# Fitting a minibinder to PTS lactose/cellobiose transporter subunit IIA

The binder covers a helical surface of PTS lactose/cellobiose transporter subunit IIA from Sneathia. Two methionines and a glycine form a nonpolar strip there, bordered by glutamates and a lysine.

Target sequence: MTYEEISEKAMELIMCSGESKVHSMNAIKASKEYDFDTAKEEIKKANKAFSNAHEIQNELLTEETKTGKSLTNILMVHAQDHLSMALMLKDNAIEIIDVYKKIKELEEKI

Starting minibinder, 84 residues: SSEMFEELKELLREIARSGEMSAPMLKFVLGMREFLEARTDEERKRLAKELVEEAEKLLRDNVKSERGRRILKEILKHLRRAAQ

The binder lays two helices and a loop on this surface, with hydrophobic side chains over target Met11 and Met15 and salt bridges to target Glu12, Glu19 and Lys21. All structures and binding effects here are computed, not measured. Each variant makes one replacement in the incumbent, the best design so far, and is compared with it.

1. A16I is predicted to be deleterious. In the binder's first helix, Ala16 rests against target Glu8. With isoleucine the complex cannot be modelled reliably, perhaps because a branched side chain crowds a space suited to a methyl group.

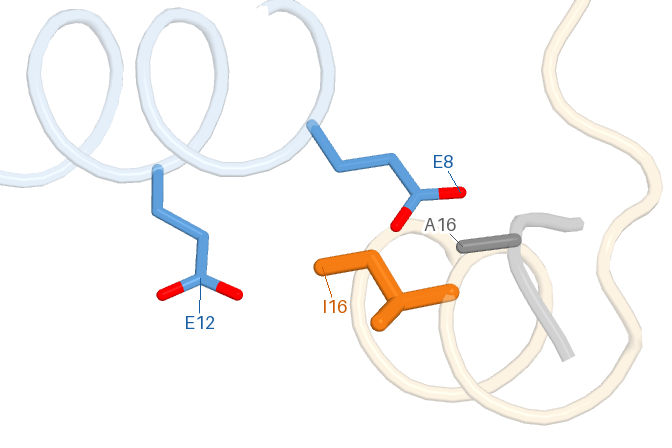
A16I beside target Glu8 and Glu12, with the old side chain gray, the new one orange and target residues blue. Dashes in these pictures mark polar contacts in a single prediction; a bond that most other predictions lack is treated as absent in the text.

2. With R13Y, predicted affinity falls. Binder Arg13 forms a salt bridge with target Glu12, which an uncharged tyrosine cannot reproduce. The variant's placement is uncertain, but the missing charge is a likely cause.

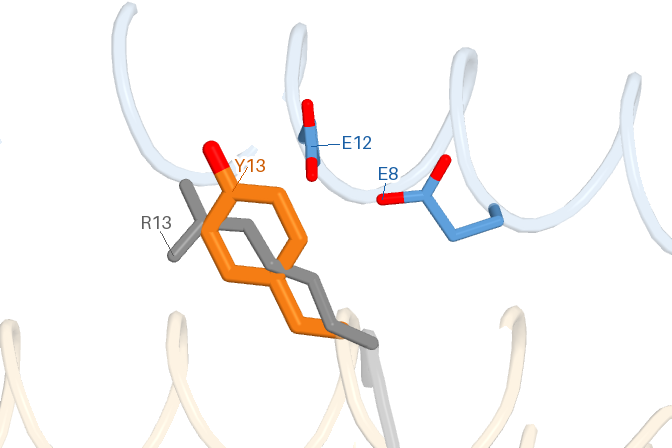
R13Y laid onto the incumbent's pose, with target Glu8 and Glu12.

3. F5R brings a predicted loss. Binder Phe5 lies across target Met15, Gly18, Glu19 and Val22, where glycine's lack of a side chain leaves room for a ring. Arginine yields no dependable binding geometry, suggesting that a possible attraction to Glu19 cannot make up for nonpolar packing.

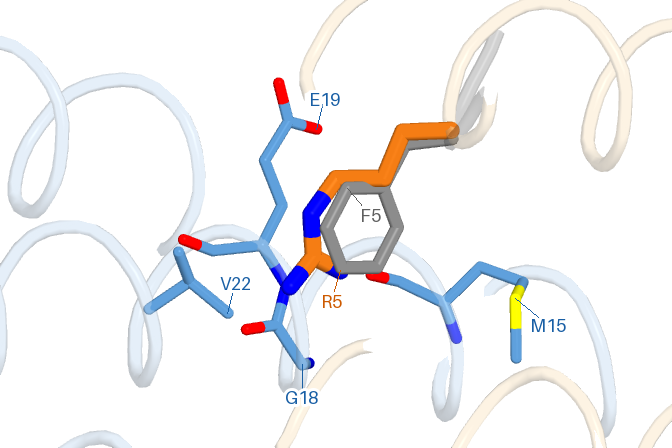
F5R overlaid on the incumbent's pose, with target Met15, Gly18, Glu19 and Val22.

4. L26I is predicted to be beneficial, and this variant becomes the incumbent. In the binder's second helix, Leu26 touches target Met11; isoleucine keeps that contact and also reaches target Leu75. Meanwhile, binder Met21 gains contact with Met11 as binder Leu30 loses it. Branching closer to the backbone seems to fit this hydrophobic patch better, without adding bulk.

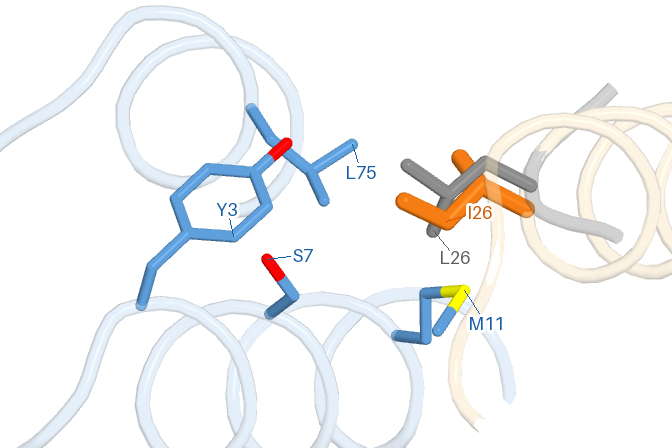
L26I with target Tyr3, Ser7, Met11 and Leu75.

5. For F5E, the predicted effect is strongly negative. The binder gives up its ring over target Met15, Gly18, Glu19 and Val22 and has no convincing placement. Glutamate probably compounds the lost packing by bringing a negative charge close to Glu19.

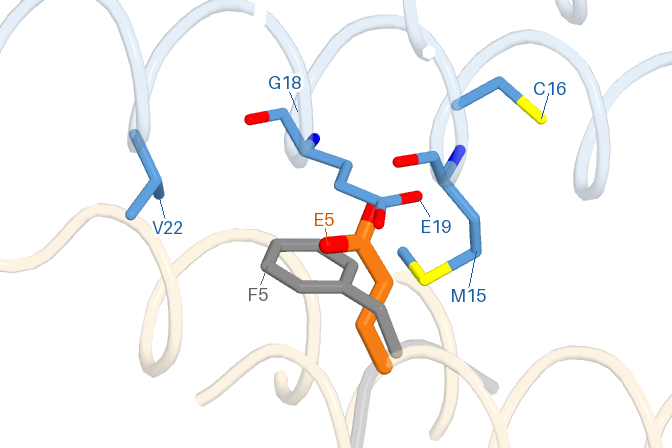
F5E laid onto the incumbent's pose, with target Met15, Cys16, Gly18, Glu19 and Val22.

6. Predicted binding is weaker with L12H. Binder Leu12 sits against target Met11 and Glu12, whereas histidine leaves the docking unresolved. Its flat, polar ring is plausibly a poor partner for the methionine.

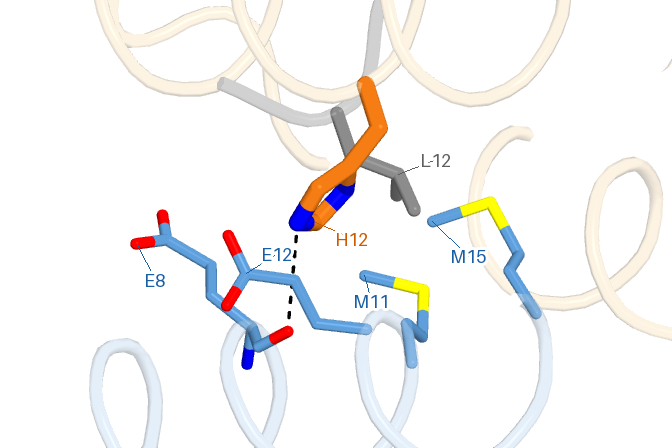
L12H with target Glu8, Met11, Glu12 and Met15.

7. E37M produces a large predicted loss. From the binder's second helix, Glu37 touches target Gly18 and forms a salt bridge with target Lys21. Methionine has no charge to offer the lysine, which may be why no reliable complex emerges.

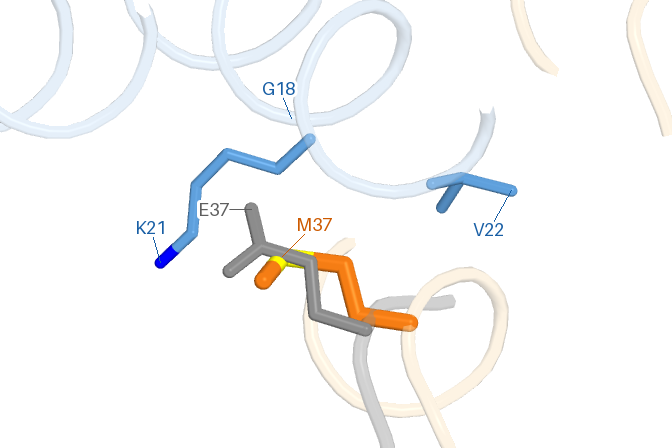
E37M with target Gly18, Lys21 and Val22.

8. M21W lowers predicted affinity. The binder's loop residue Met21 lies along target Glu4, Glu8 and Met11. A rigid, bulky tryptophan may be unable to follow that surface as methionine does, though its own contacts are too uncertain to read.

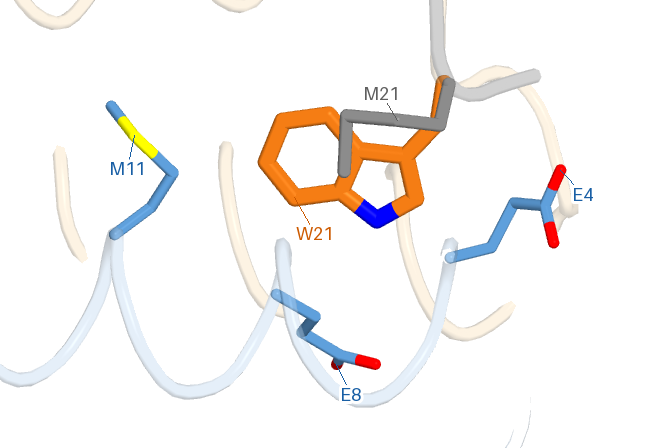
M21W with target Glu4, Glu8 and Met11.

9. With L12I, predicted affinity rises, and the replacement is carried forward alongside Ile26. Binder position 12 stays on target Met11 but trades target Glu12 for Glu8. Unlike histidine, isoleucine preserves the hydrocarbon character, so the gain probably comes from shape.

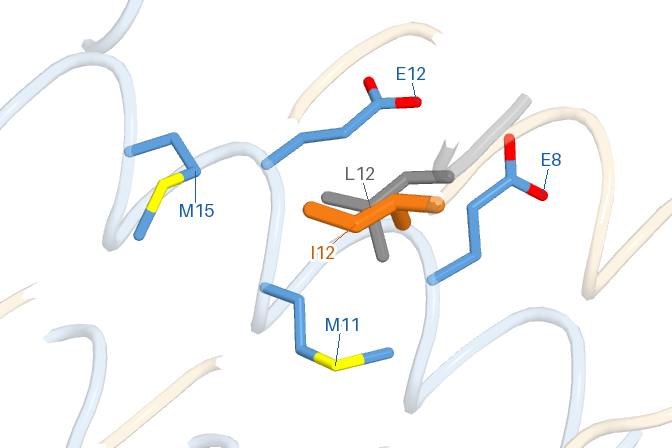
L12I with target Glu8, Met11, Glu12 and Met15.

10. E37M, now made with Ile12 in place, is predicted to be strongly deleterious. Methionine still touches target Lys21, but the salt bridge and the contact with target Gly18 are gone. Binder Val29 picks up target Met15, and binder Leu30 picks up target Ile14, yet this added packing apparently cannot replace the charge pair.

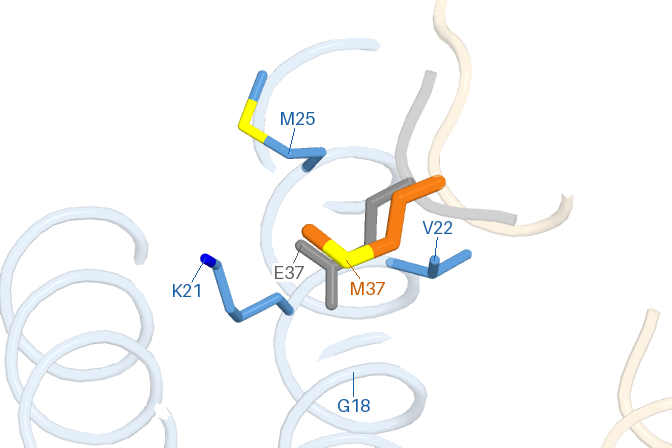
E37M with target Gly18, Lys21, Val22 and Met25.

11. M21L is predicted to be neutral, so the incumbent stays. Binder Met21 now meets target Glu4, Ser7 and Met11, while leucine keeps only Glu4. The other loop contacts thus seem dispensable, which suggests that tryptophan's difficulty is its bulk.

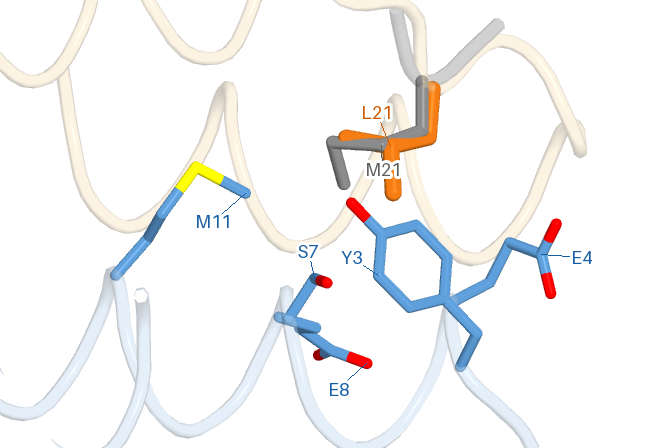
M21L with target Tyr3, Glu4, Ser7, Glu8 and Met11.

12. F5P makes predicted binding much weaker. Proline cannot span target Met15, Gly18, Glu19 and Val22 as the binder's phenylalanine does, and no trustworthy arrangement is found. Lacking a backbone amide hydrogen, it may also disturb the first helix.

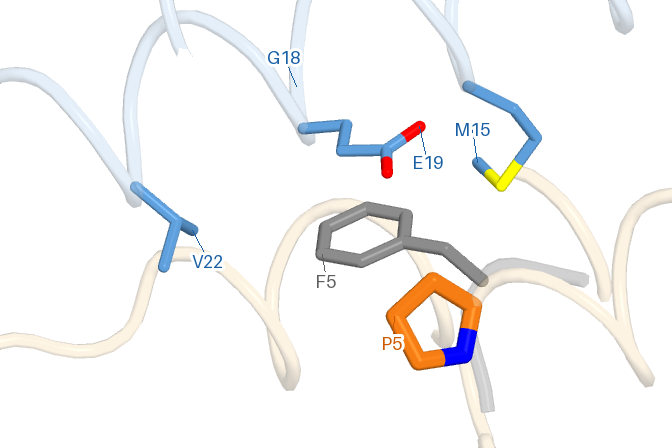
F5P overlaid on the incumbent's pose, with target Met15, Gly18, Glu19 and Val22.

13. Predicted affinity falls sharply with I26A. Binder Ile26 bridges target Met11 and Leu75, but alanine only grazes Met11. Binder Leu30 gains a contact with target His78, which appears too little to offset the missing hydrophobic bulk.

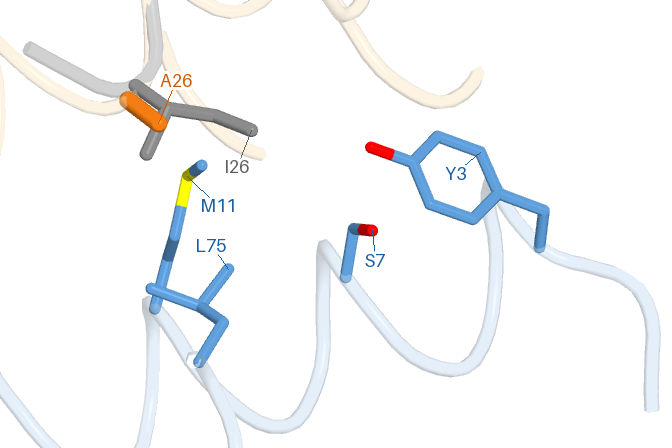
I26A with target Tyr3, Ser7, Met11 and Leu75.

14. S2T leaves predicted binding about the same and is not kept. At the start of the binder's first helix, serine and threonine both just brush target Glu19 and His23. An extra methyl group presumably matters little at this fringe.

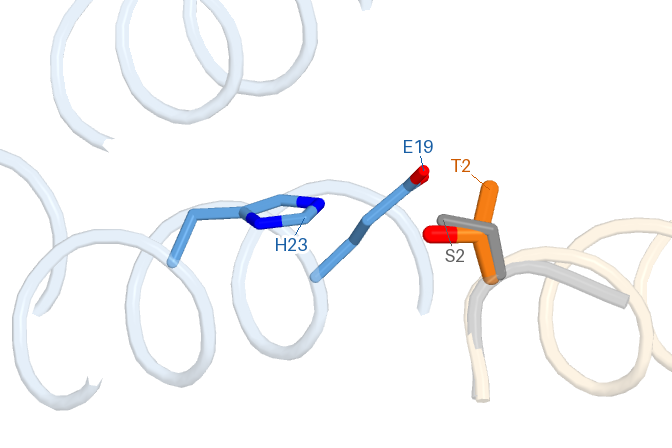
S2T with target Glu19 and His23.

15. The predicted effect of K9A is strongly negative. Binder Lys9 lays its chain on target Met15 and pairs its charge with target Glu19; alanine makes no lasting contact. Binder Arg33 also loses its packing against Met15, as does binder Glu37 against target Lys21. An unfavorable approach of binder Glu6 to Glu19 disappears, but losing lysine's double role seems to outweigh that relief.

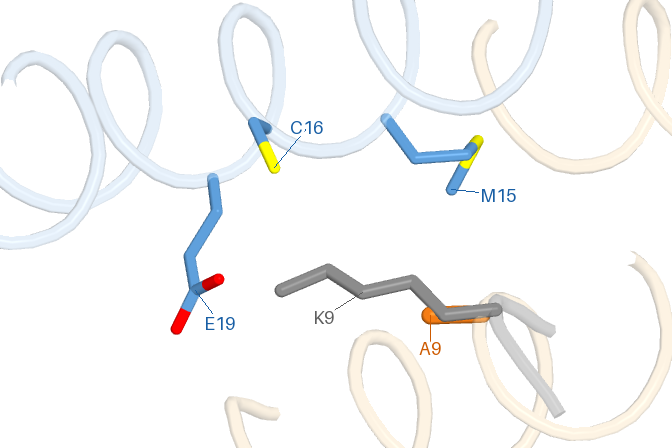
K9A with target Met15, Cys16 and Glu19.

16. V29S leads to a large predicted loss. Both valine and serine touch target Met11 from the binder's second helix, but their neighbors shift. Binder Met21 and Ile26 lose Met11 while binder Leu30 gains it, and binder Glu37 loses its packing against target Lys21. Valine's nonpolar bulk may hold the surrounding cluster in place.

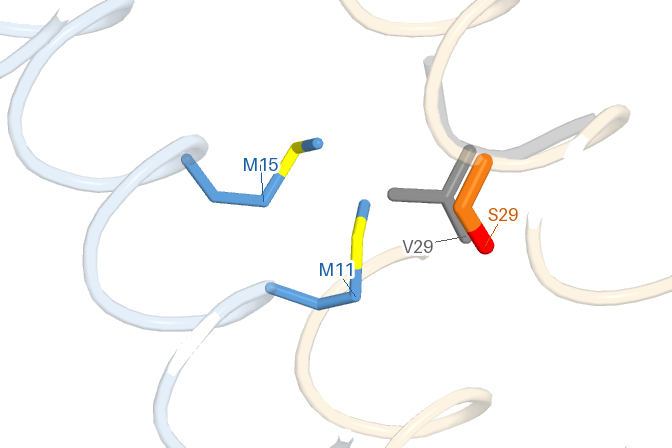
V29S with target Met11 and Met15.

17. F5N is predicted to be highly deleterious. A short, polar amide replaces the binder's ring over target Met15, Gly18, Glu19 and Val22, and the binding mode becomes uncertain. Asparagine is uncharged, so lost hydrophobic coverage is the likeliest thread linking it to arginine, glutamate and proline here.

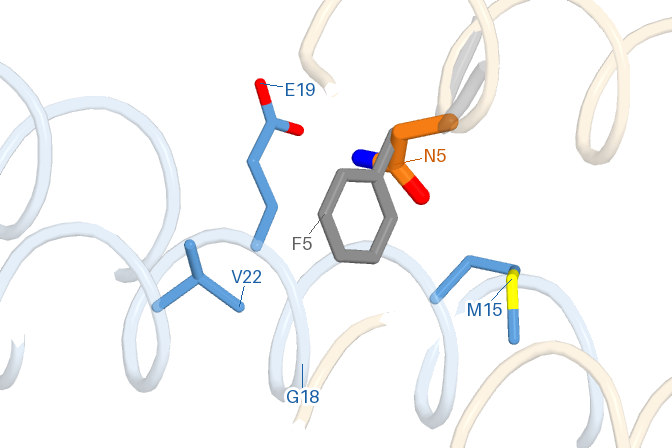
F5N laid onto the incumbent's pose, with target Met15, Gly18, Glu19 and Val22.

18. I26K weakens predicted binding. Lysine retains isoleucine's contact with target Met11 but misses target Leu75. Packing also lapses between binder Phe5 and target Met15, and between binder Glu37 and target Lys21. Lysine's long chain may partly stand in for isoleucine, as alanine cannot, while its charge suits the patch poorly.

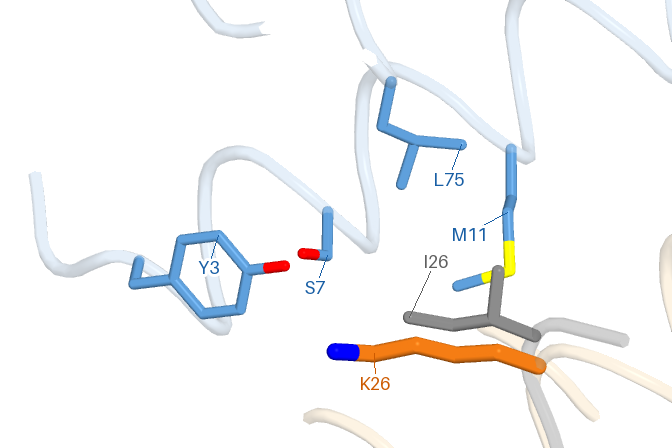
I26K with target Tyr3, Ser7, Met11 and Leu75.

19. L8A brings a predicted gain and joins the incumbent. In the binder's first helix, alanine touches target Met15 just as leucine does, while binder Arg33 loses its contact with that methionine. These contacts do not explain the improvement.

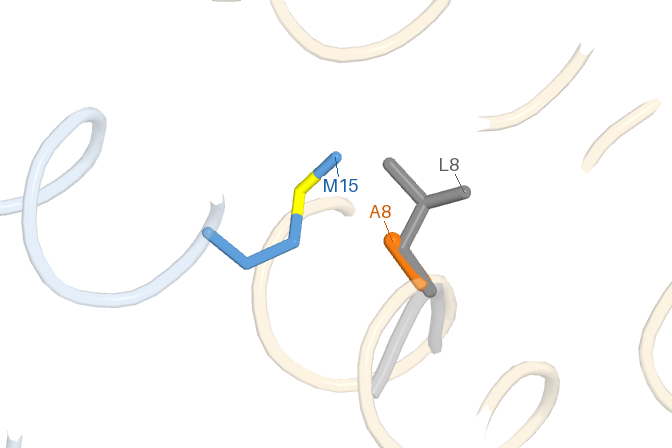
L8A with target Met15.

The best design of the series combines L8A, L12I and L26I, and its predicted binding is much stronger than that of the start, with a confidently modelled interface.

Final sequence: SSEMFEEAKELIREIARSGEMSAPMIKFVLGMREFLEARTDEERKRLAKELVEEAEKLLRDNVKSERGRRILKEILKHLRRAAQ

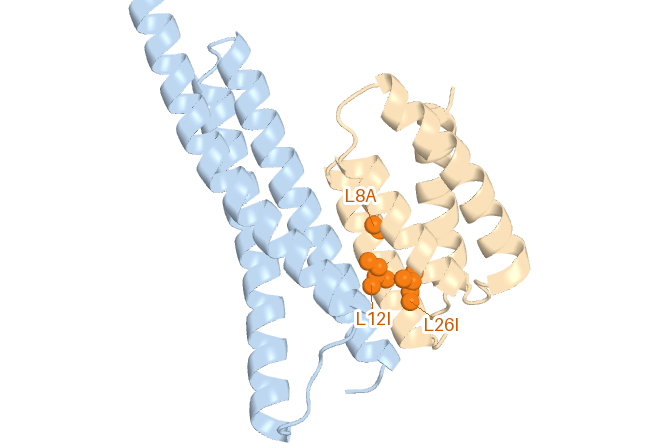
The whole final complex, with the target pale blue, the binder pale orange and the side chains changed by L8A, L12I and L26I as orange spheres.

Against this target, the predictions favor a closely fitted hydrophobic center. Binder Phe5 covers the surface around target Gly18, while binder Ile12, Ile26 and Val29 surround target Met11, with Ile26 extending to target Leu75. Isoleucine is preferred to leucine at binder positions 12 and 26, and alanine to leucine at position 8. Along the border, the predictions favor complementary charges: binder Lys9 for target Glu19, binder Arg13 for target Glu12, and binder Glu37 for target Lys21.

The binder tolerates threonine at position 2 and leucine at 21. The changes to avoid, by these predictions, are removing any of those salt bridges, putting polar residues or proline at position 5, making 12, 26 or 29 polar, shrinking 26, and adding bulk at 16 or 21.